The target is a putative acyl carrier protein from Bacteria.

Target sequence: MEEKLISIFNTVREGSGLGDLTTINDQMDLRKDIGFDSFNLAELTVHVEEEFGVDIFEDGIVNTVGEIKAKLNS

Starting binder, a nanobody, numbered like the target straight along its chain: QVQLQESGGGLVQAGGSLRLSCAASGSIASINRITWYRQAPGKQREWVATMFSGGVTLYASSVEGRFTLSRDNAKNTVYLQMNSLKPEDTAVYYCNLRDRRGDYWGQGTQVTVSS

In silico complex, binder last:
């Protein structure tokens, strides 16, 4: 799961000219720590659904890596 | 197959309002994610706003506070209410559905805002 999430985050970050992440943790904030703006967040949901079949915003906005993992595990 | 149809475009004076519709039909069971893009002549396509099945909405900073997404699940339709329109909002507006099933686009609807 984490390897695929890092790959997805780096794909979205590349579109904004950001460098690659090598590690993530559950407390990282998607805006402040991962560096996503609103467009990146919309783009993120597409990639996560393509990989895992889950719309992480289905029940409301999520803000952290841990919240993404919780959606993927439910 | 999924089909998307935009409507509601037209000519409006600056400060005016329009409501665009994006109706989905075909093999789609529900609208999961509908995105509005716009493209002015000679410019790159610009993201405008996205609505998710659960009601989360995200907006480009250039339209936040002026544009509002809503939907009618019975009609499989997402609406883009555009208020306080400016000449720089002039573009062809496209709706898009993209997920693991595919990447679907409407034909586009022209919005022209005159000064």
């Amino acid at each position: 799961m984490e390897e695929k999430l890092i790959s997805i985050f780096n794909t979205v970050r590349e579109g904004s000219g950001l460098g690659d992440l090598t590690t993530i943790n559950d407390q990282m904030d998607l805006r402040k720590d991962i560096g996503f703006d609103s467009f990146n967040l919309a783009e993120l949901t597409v990639h996560v659904e393509e990989e895992f079949g889950v719309d992480i915003f289905e029940d409301g906005i999520v803000n952290t890596v841990g919240e993404i993992k919780a959606k993927l595990n439910s | 197959q999924v089909q998307l149809q935009e409507s509601g475009g037209g000519l409006v004076q600056a400060g005016g309002s329009l409501r665009l519709s994006c109706a989905a039909s075909g093999s789609i069971a529900s609208i999961n994610r509908i995105t509005w893009y716009r493209q002015a002549p000679g410019k790159q396509r610009e993201w405008v706003a996205t609505m998710f099945s659960g009601g989360v909405t995200l907006y480009a900073s250039s339209v936040e506070g002026r544009f509002t997404l809503s939907r009618d699940n019975a009609k499989n339709t997402v609406y883009l209410q555009m208020n306080s329109l400016k000449p720089e909002d002039t573009a062809v507006y496209y709706c898009n559905l993209r997920d693991r099933r595919g990447d679907y686009w409407g034909q586009g609807t022209q919005v022209t805002v005159s000064s």

Everything reported here, structures and changes in binding alike, is computed, not measured.

## Candidate 1: N32R/R98H

Two substitutions arrive together. N32R swaps a neutral side chain for a positively charged one in CDR1, and R98H replaces arginine with histidine in CDR3. What N32 and R98 touch beforehand is unknown, because the starting binder has no pose the model trusts.

The model says N32R/R98H strengthens the interface with the target, so both substitutions are carried forward and this design becomes the incumbent. In the new model, the binder's R32 forms a salt bridge with the target's E49, while H98 rests against V46 and hydrogen-bonds to E50. A positive charge at 32 probably suits this acidic stretch of the target, but the pair is only tested together, so neither change can claim the gain.

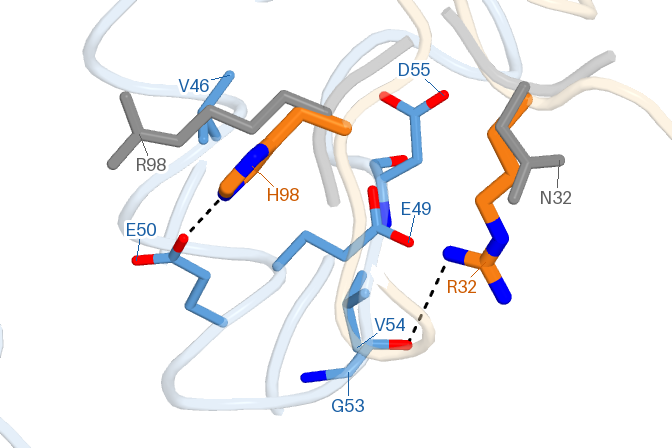
Close-up of N32R and R98H on the binder, old side chains in gray and new ones in orange, with target residues V46, E49, E50, G53, V54 and D55 in blue. Only one of the repeated predictions is pictured each time, with dashes for its possible hydrogen bonds; the discussion ignores those that don't recur across predictions.

## Candidate 2: R100Y

R100 sits in CDR3. In the incumbent, its side chain hydrogen-bonds to the backbone of the target's E49 and E50 and lies against E50 and G53. The substitution offers a large aromatic ring in place of a long, charged chain.

Relative to the incumbent, R100Y is predicted to make the interaction with the target weaker, and R100 stays. The model does not settle on a reliable pose for the variant, so Y100's contacts cannot be read. A likely reason is the lost positive charge, which tyrosine cannot replace beside so many glutamates.

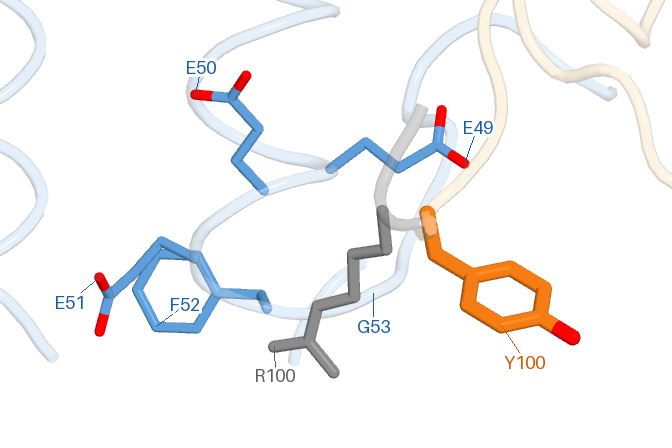
Close-up of R100Y, with the variant laid onto the earlier design's pose, beside target residues E49, E50, E51, F52 and G53.

## Candidate 3: F52Y

F52, in CDR2, packs its ring against the target's T45 and F57. Tyrosine keeps that ring and adds a hydroxyl group.

In the model's prediction, the F52Y change seems to help, and by a large margin. It joins N32R and R98H in the new incumbent. Y52 still packs on T45 and F57, now also meets D55, and gains a hydrogen bond to T45. Nearby, the binder's G54 forms a backbone-to-backbone hydrogen bond with E58. The added hydroxyl probably matters most, since it gives the ring a polar partner in T45 at no cost to its packing.

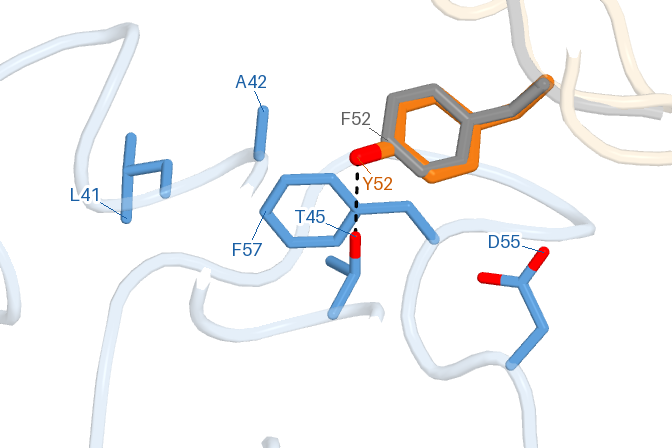
Close-up of F52Y beside target residues L41, A42, T45, D55 and F57.

## Candidate 4: S53R

S53 is next door in CDR2, where it makes only slight contact with the target's E58. Arginine is much longer and carries a positive charge towards that acidic residue.

Applied to this binder, S53R is predicted to be roughly neutral for binding the target, so the incumbent keeps S53. The model does show R53 in a salt bridge with E58. The contacts do not explain why this new bond brings no predicted gain; an added interaction is not always an added benefit.

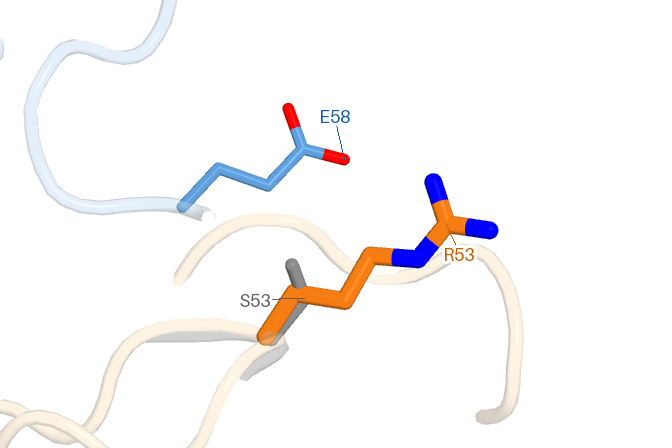
Close-up of S53R beside target residue E58.

## Candidate 5: D99V

D99 lies in CDR3 and only grazes the target's E49. The substitution trades its negative charge for a small, nonpolar side chain.

Grafting D99V onto the incumbent is predicted to loosen its grip on the target severely, and D99 is retained. V99 has no lasting contact with the target. Removing a negative charge near a glutamate might have been expected to help, so the contacts leave this large loss unexplained.

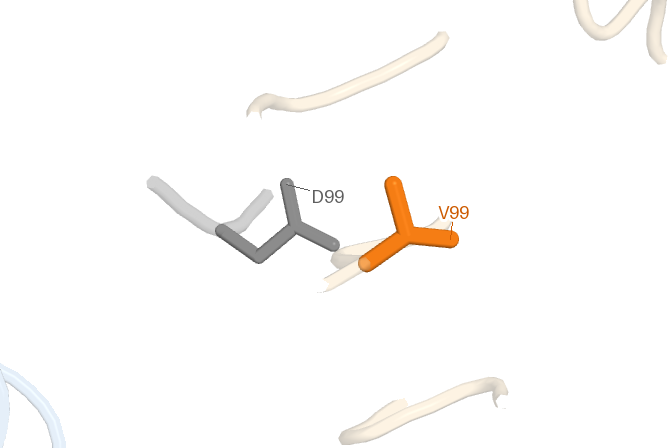
Close-up of D99V, with the old binder laid onto the new pose; no target residue is close enough to be drawn.

## Candidate 6: R32D/R100E

Here two arginines become acidic residues, one in CDR1 and one in CDR3. In the incumbent, R32 no longer holds a lasting contact with the target. R100 is busier: its side chain hydrogen-bonds to the backbone of E50 and E51 and packs on G53.

Carrying R32D/R100E, the binder is predicted to bind far worse than the incumbent, which stays unchanged. No trustworthy pose emerges, so the new contacts are unknown. Repulsion is the likely reason, as both substitutions set negative charge near an already negative part of the target. The pair does not reveal how much each one costs.

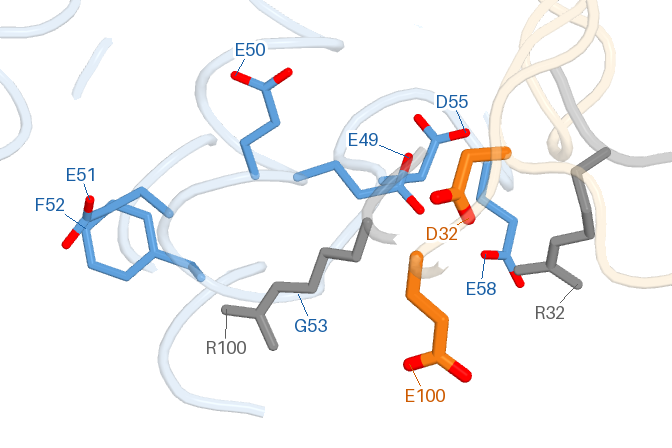
Close-up of R32D and R100E, with the variant laid onto the earlier design's pose, beside target residues E49, E50, E51, F52, G53, D55 and E58.

## Candidate 7: G54T/V56A

Both positions are in CDR2. G54 pairs backbone to backbone with the target's E58, and V56 packs on G60 and I61. The first substitution adds a branched, polar side chain; the second trims a nonpolar one.

The model says G54T/V56A weakens the interface with the target greatly, and neither change is kept. The variant's pose is too uncertain to show what T54 and A56 do. Alanine offers less nonpolar surface to I61, which may contribute, but the two effects cannot be separated here.

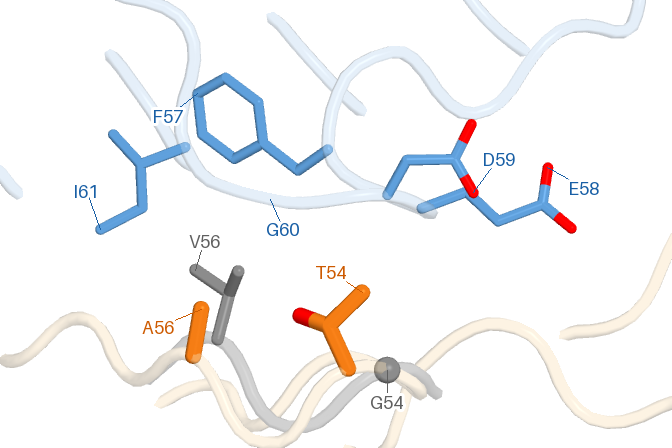
Close-up of G54T and V56A beside target residues F57, E58, D59, G60 and I61.

## Candidate 8: R33S

R33, in CDR1, packs on the target's V46 and forms salt bridges with E49 and D55. Serine is short and uncharged.

Relative to the incumbent, R33S is predicted to make the interaction with the target much weaker, so R33 remains. S33 keeps no lasting contact. H98 now packs on E49, but G54 loses its backbone bond with E58 and L58 loses its packing on F57. The simplest inference is that serine cannot supply the charge that two acidic partners were using.

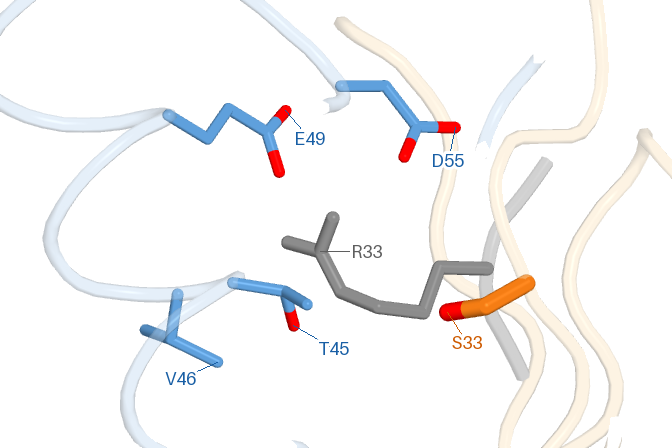
Close-up of R33S beside target residues T45, V46, E49 and D55.

## Candidate 9: Y52W

The substitution returns to position 52, where Y52 hydrogen-bonds to T45 and packs on T45, D55 and F57. Tryptophan is also aromatic, but larger.

In the model's prediction, the Y52W change seems to hurt, and Y52 stays in the incumbent. W52 keeps the hydrogen bond to T45 and the packing on T45 and F57, and adds A42, but gives up D55. Meanwhile the binder's L58 loses its contacts with A42 and F57. The bigger ring may be taking space that L58 had used.

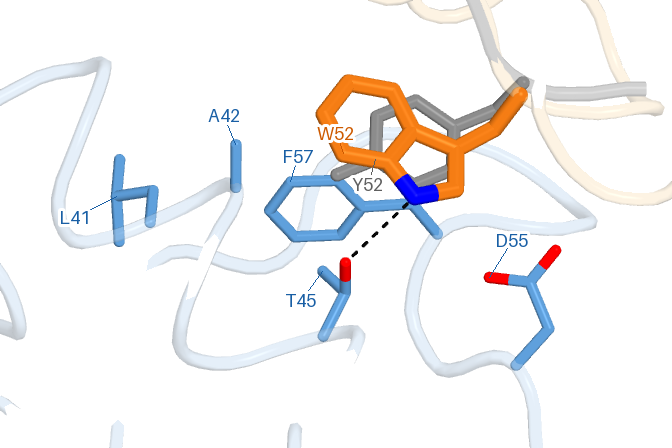
Close-up of Y52W beside target residues L41, A42, T45, D55 and F57.

## Candidate 10: L58I

L58, towards the end of CDR2, packs on the target's L41, A42 and F57. Isoleucine has the same number of atoms and is just as nonpolar, but it branches closer to the backbone.

Applied to this binder, L58I is predicted to be strongly detrimental to binding the target, and L58 is kept. The model gives no dependable pose from which to read I58's contacts. Since greasiness barely changes, side-chain shape is the likelier culprit.

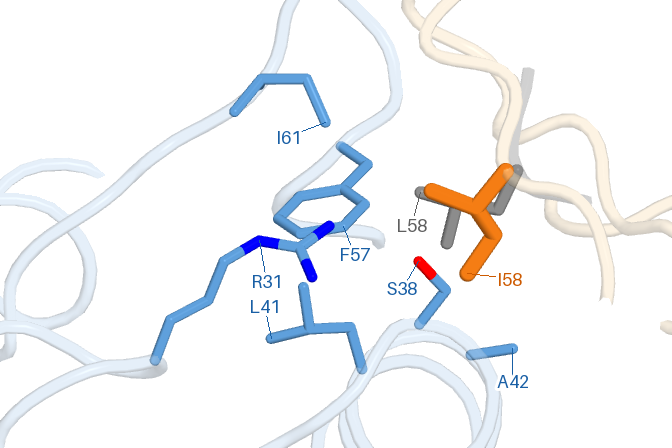
Close-up of L58I, with the variant laid onto the earlier design's pose, beside target residues R31, S38, L41, A42, F57 and I61.

## Candidate 11: R33H

Position 33 is tested again. R33 packs on V46 and bridges to E49 and D55; histidine is shorter and often uncharged near neutral pH.

Grafting R33H onto the incumbent is predicted to loosen its grip on the target badly, so R33 stays. H33 manages a hydrogen bond to E49 but loses V46 and D55, and L58 again loses F57. As with serine, the missing piece is probably arginine's long reach and dependable positive charge.

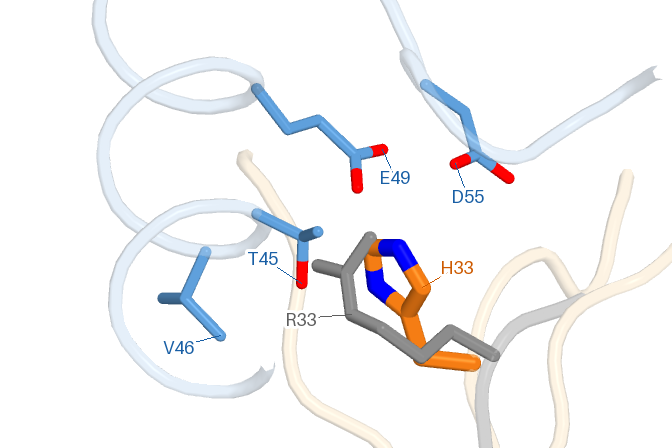
Close-up of R33H beside target residues T45, V46, E49 and D55.

## Candidate 12: S53P/R100S

S53P puts a rigid proline in CDR2, where S53 only brushes E58. R100S shortens the CDR3 arginine whose side chain hydrogen-bonds to the backbone of E50 and E51 and packs on G53.

Carrying S53P/R100S, the binder is predicted to bind far worse than the incumbent, which is unchanged. No pose is reliable enough to describe the new contacts. Losing the arginine's charge and length fits the result, but proline could be to blame as well.

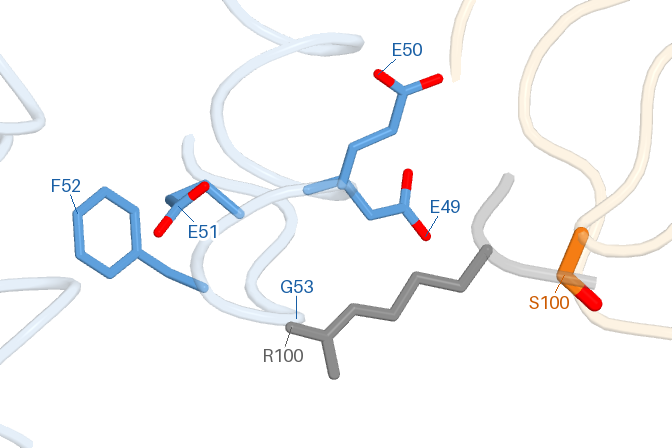
Close-up of R100S beside target residues E49, E50, E51, F52 and G53.

## Candidate 13: S53E

S53 has only that light contact with the target's E58. Glutamate would bring a negative charge to the same spot.

The model says S53E weakens the interface with the target drastically, and S53 remains. Once more the pose is unresolved, so E53's contacts are unknown. Repulsion between like charges, E53 on the binder and E58 on the target, is a reasonable inference.

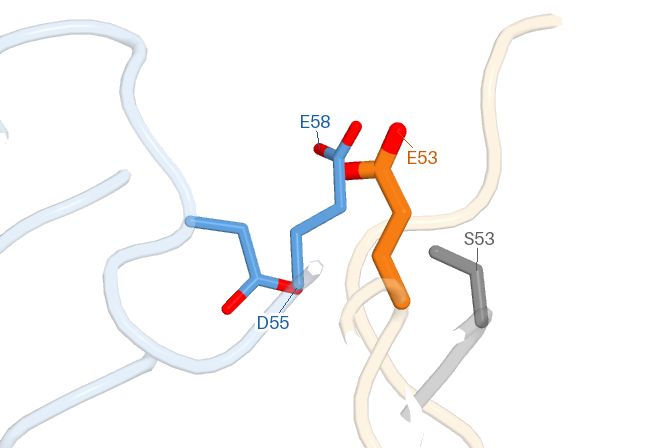
Close-up of S53E, with the variant laid onto the earlier design's pose, beside target residues D55 and E58.

## Candidate 14: D103S

D103 is in CDR3 and has no lasting contact with the target. Serine is smaller and removes the negative charge.

Relative to the incumbent, D103S is predicted to make the interaction with the target weaker, and D103 is retained. S103 makes no lasting contact either, so the contacts offer no explanation.

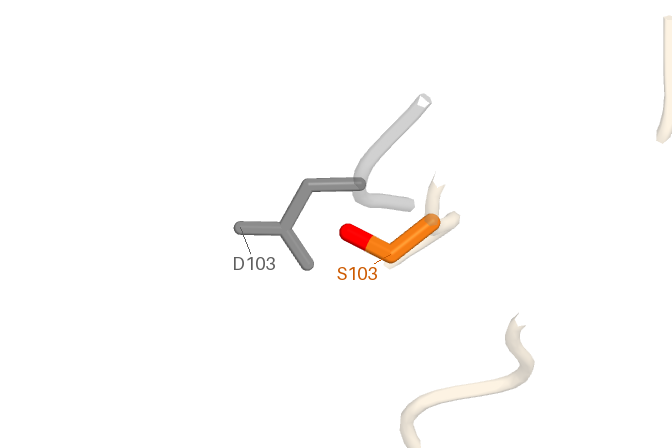
Close-up of D103S, with the old binder laid onto the new pose; no target residue is close enough to be drawn.

## Candidate 15: Y52L

Y52 combines its hydrogen bond to T45 with packing on T45, D55 and F57. Leucine is nonpolar, with neither a ring nor a hydroxyl.

In the model's prediction, the Y52L change seems to hurt severely, so Y52 stays. L52 still packs on T45 and F57. The binder's R33 picks up a hydrogen bond and packing at T45, and T50 reaches A42, but W47 loses A42, G54 loses its bond with E58, and L58 loses F57. Leucine probably fails because it cannot replace tyrosine's polar contact.

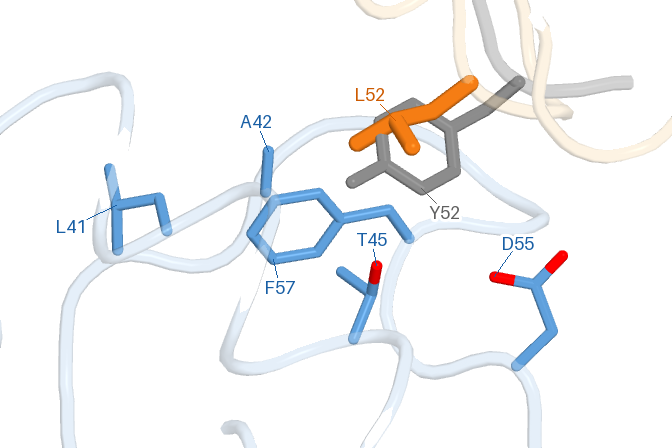
Close-up of Y52L beside target residues L41, A42, T45, D55 and F57.

## Candidate 16: Y52F/V56T

Y52F removes the hydroxyl that bonds to T45 while leaving the ring. V56T gives a polar group to a side chain that packs on G60 and I61.

Applied to this binder, Y52F/V56T is predicted to be highly detrimental to binding the target, and neither substitution is carried forward. Yet the new contacts look plentiful. F52 packs on A42, T45, D55 and F57; T56 keeps G60 and I61 and hydrogen-bonds through its side chain to the backbone of F57 and G60; S53 gains hydrogen bonds to D55 and E58. L58 loses L41. The missing hydroxyl at 52 fits the decline, though the pair cannot prove it.

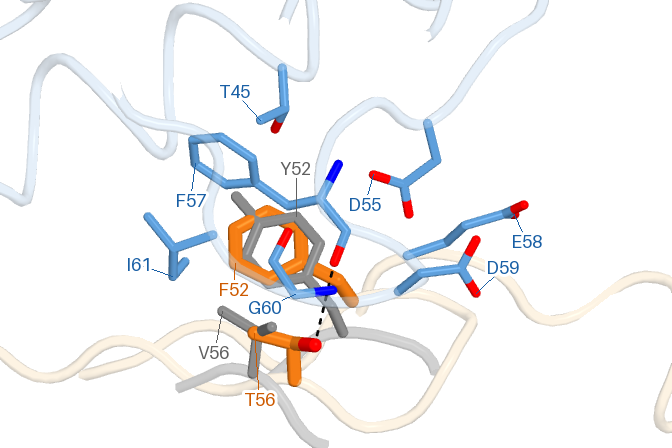
Close-up of Y52F and V56T beside target residues T45, D55, F57, E58, D59, G60 and I61.

## Candidate 17: G54S

G54 meets the target only through its backbone, in the hydrogen bond with E58. Serine adds a small polar side chain.

Grafting G54S onto the incumbent is predicted to improve its grip on the target, and the substitution is adopted. S54's side chain hydrogen-bonds to the backbone of F57 and packs on E58 and D59. Elsewhere, R32 hydrogen-bonds to the backbone of G53 and H98 packs on E49, while L58 gives up F57. Serine is probably small enough to fit here while adding a polar contact that glycine cannot make.

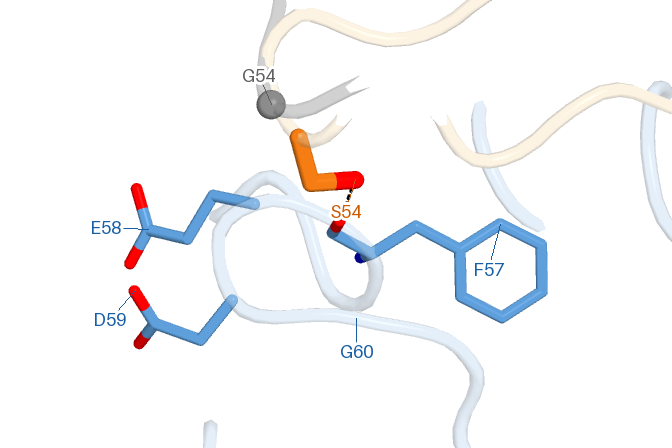
Close-up of G54S beside target residues F57, E58, D59 and G60.

## The final design

The best design carries N32R, F52Y, G54S and R98H, and is predicted to bind far better than the starting nanobody.

Final sequence: QVQLQESGGGLVQAGGSLRLSCAASGSIASIRRITWYRQAPGKQREWVATMYSSGVTLYASSVEGRFTLSRDNAKNTVYLQMNSLKPEDTAVYYCNLHDRRGDYWGQGTQVTVSS

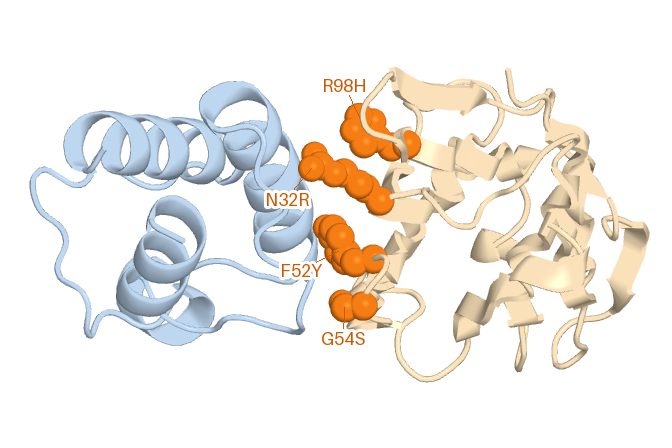
The whole final complex, with the target in pale blue, the binder in pale orange, and the side chains that differ from the start shown as orange spheres.

## What this target wants from a binder

The predictions favor a binder that brings positive charge to the target's acidic stretch around E49. R33 is the clearest case: in the final model it bridges to E49 and packs on V46, and both shorter replacements are predicted to cost a great deal. R32 also bridges to E49, though its benefit was only seen alongside H98. At 100, arginine is favored; tyrosine alone is predicted to be worse, and glutamate and serine fail in pairs.

Position 52 wants a tyrosine, whose ring packs on T45 and F57 while its hydroxyl allows a hydrogen bond to T45. Phenylalanine, tryptophan and leucine are all predicted to be inferior, though phenylalanine's second test came with V56T. Leucine at 58 suits the nonpolar patch of L41 and A42, and even isoleucine is disfavored. W47, never varied, packs nearby on S38, F39 and A42. V56 covers G60 and I61, but its replacements were tested only in pairs.

Position 54 favors a small polar serine; threonine failed, but only together with V56A. At 53, the predictions warn against negative charge facing E58, while arginine gains nothing. Finally, D99 and D103 are best left alone: changing either is predicted to hurt, for reasons the contacts do not reveal.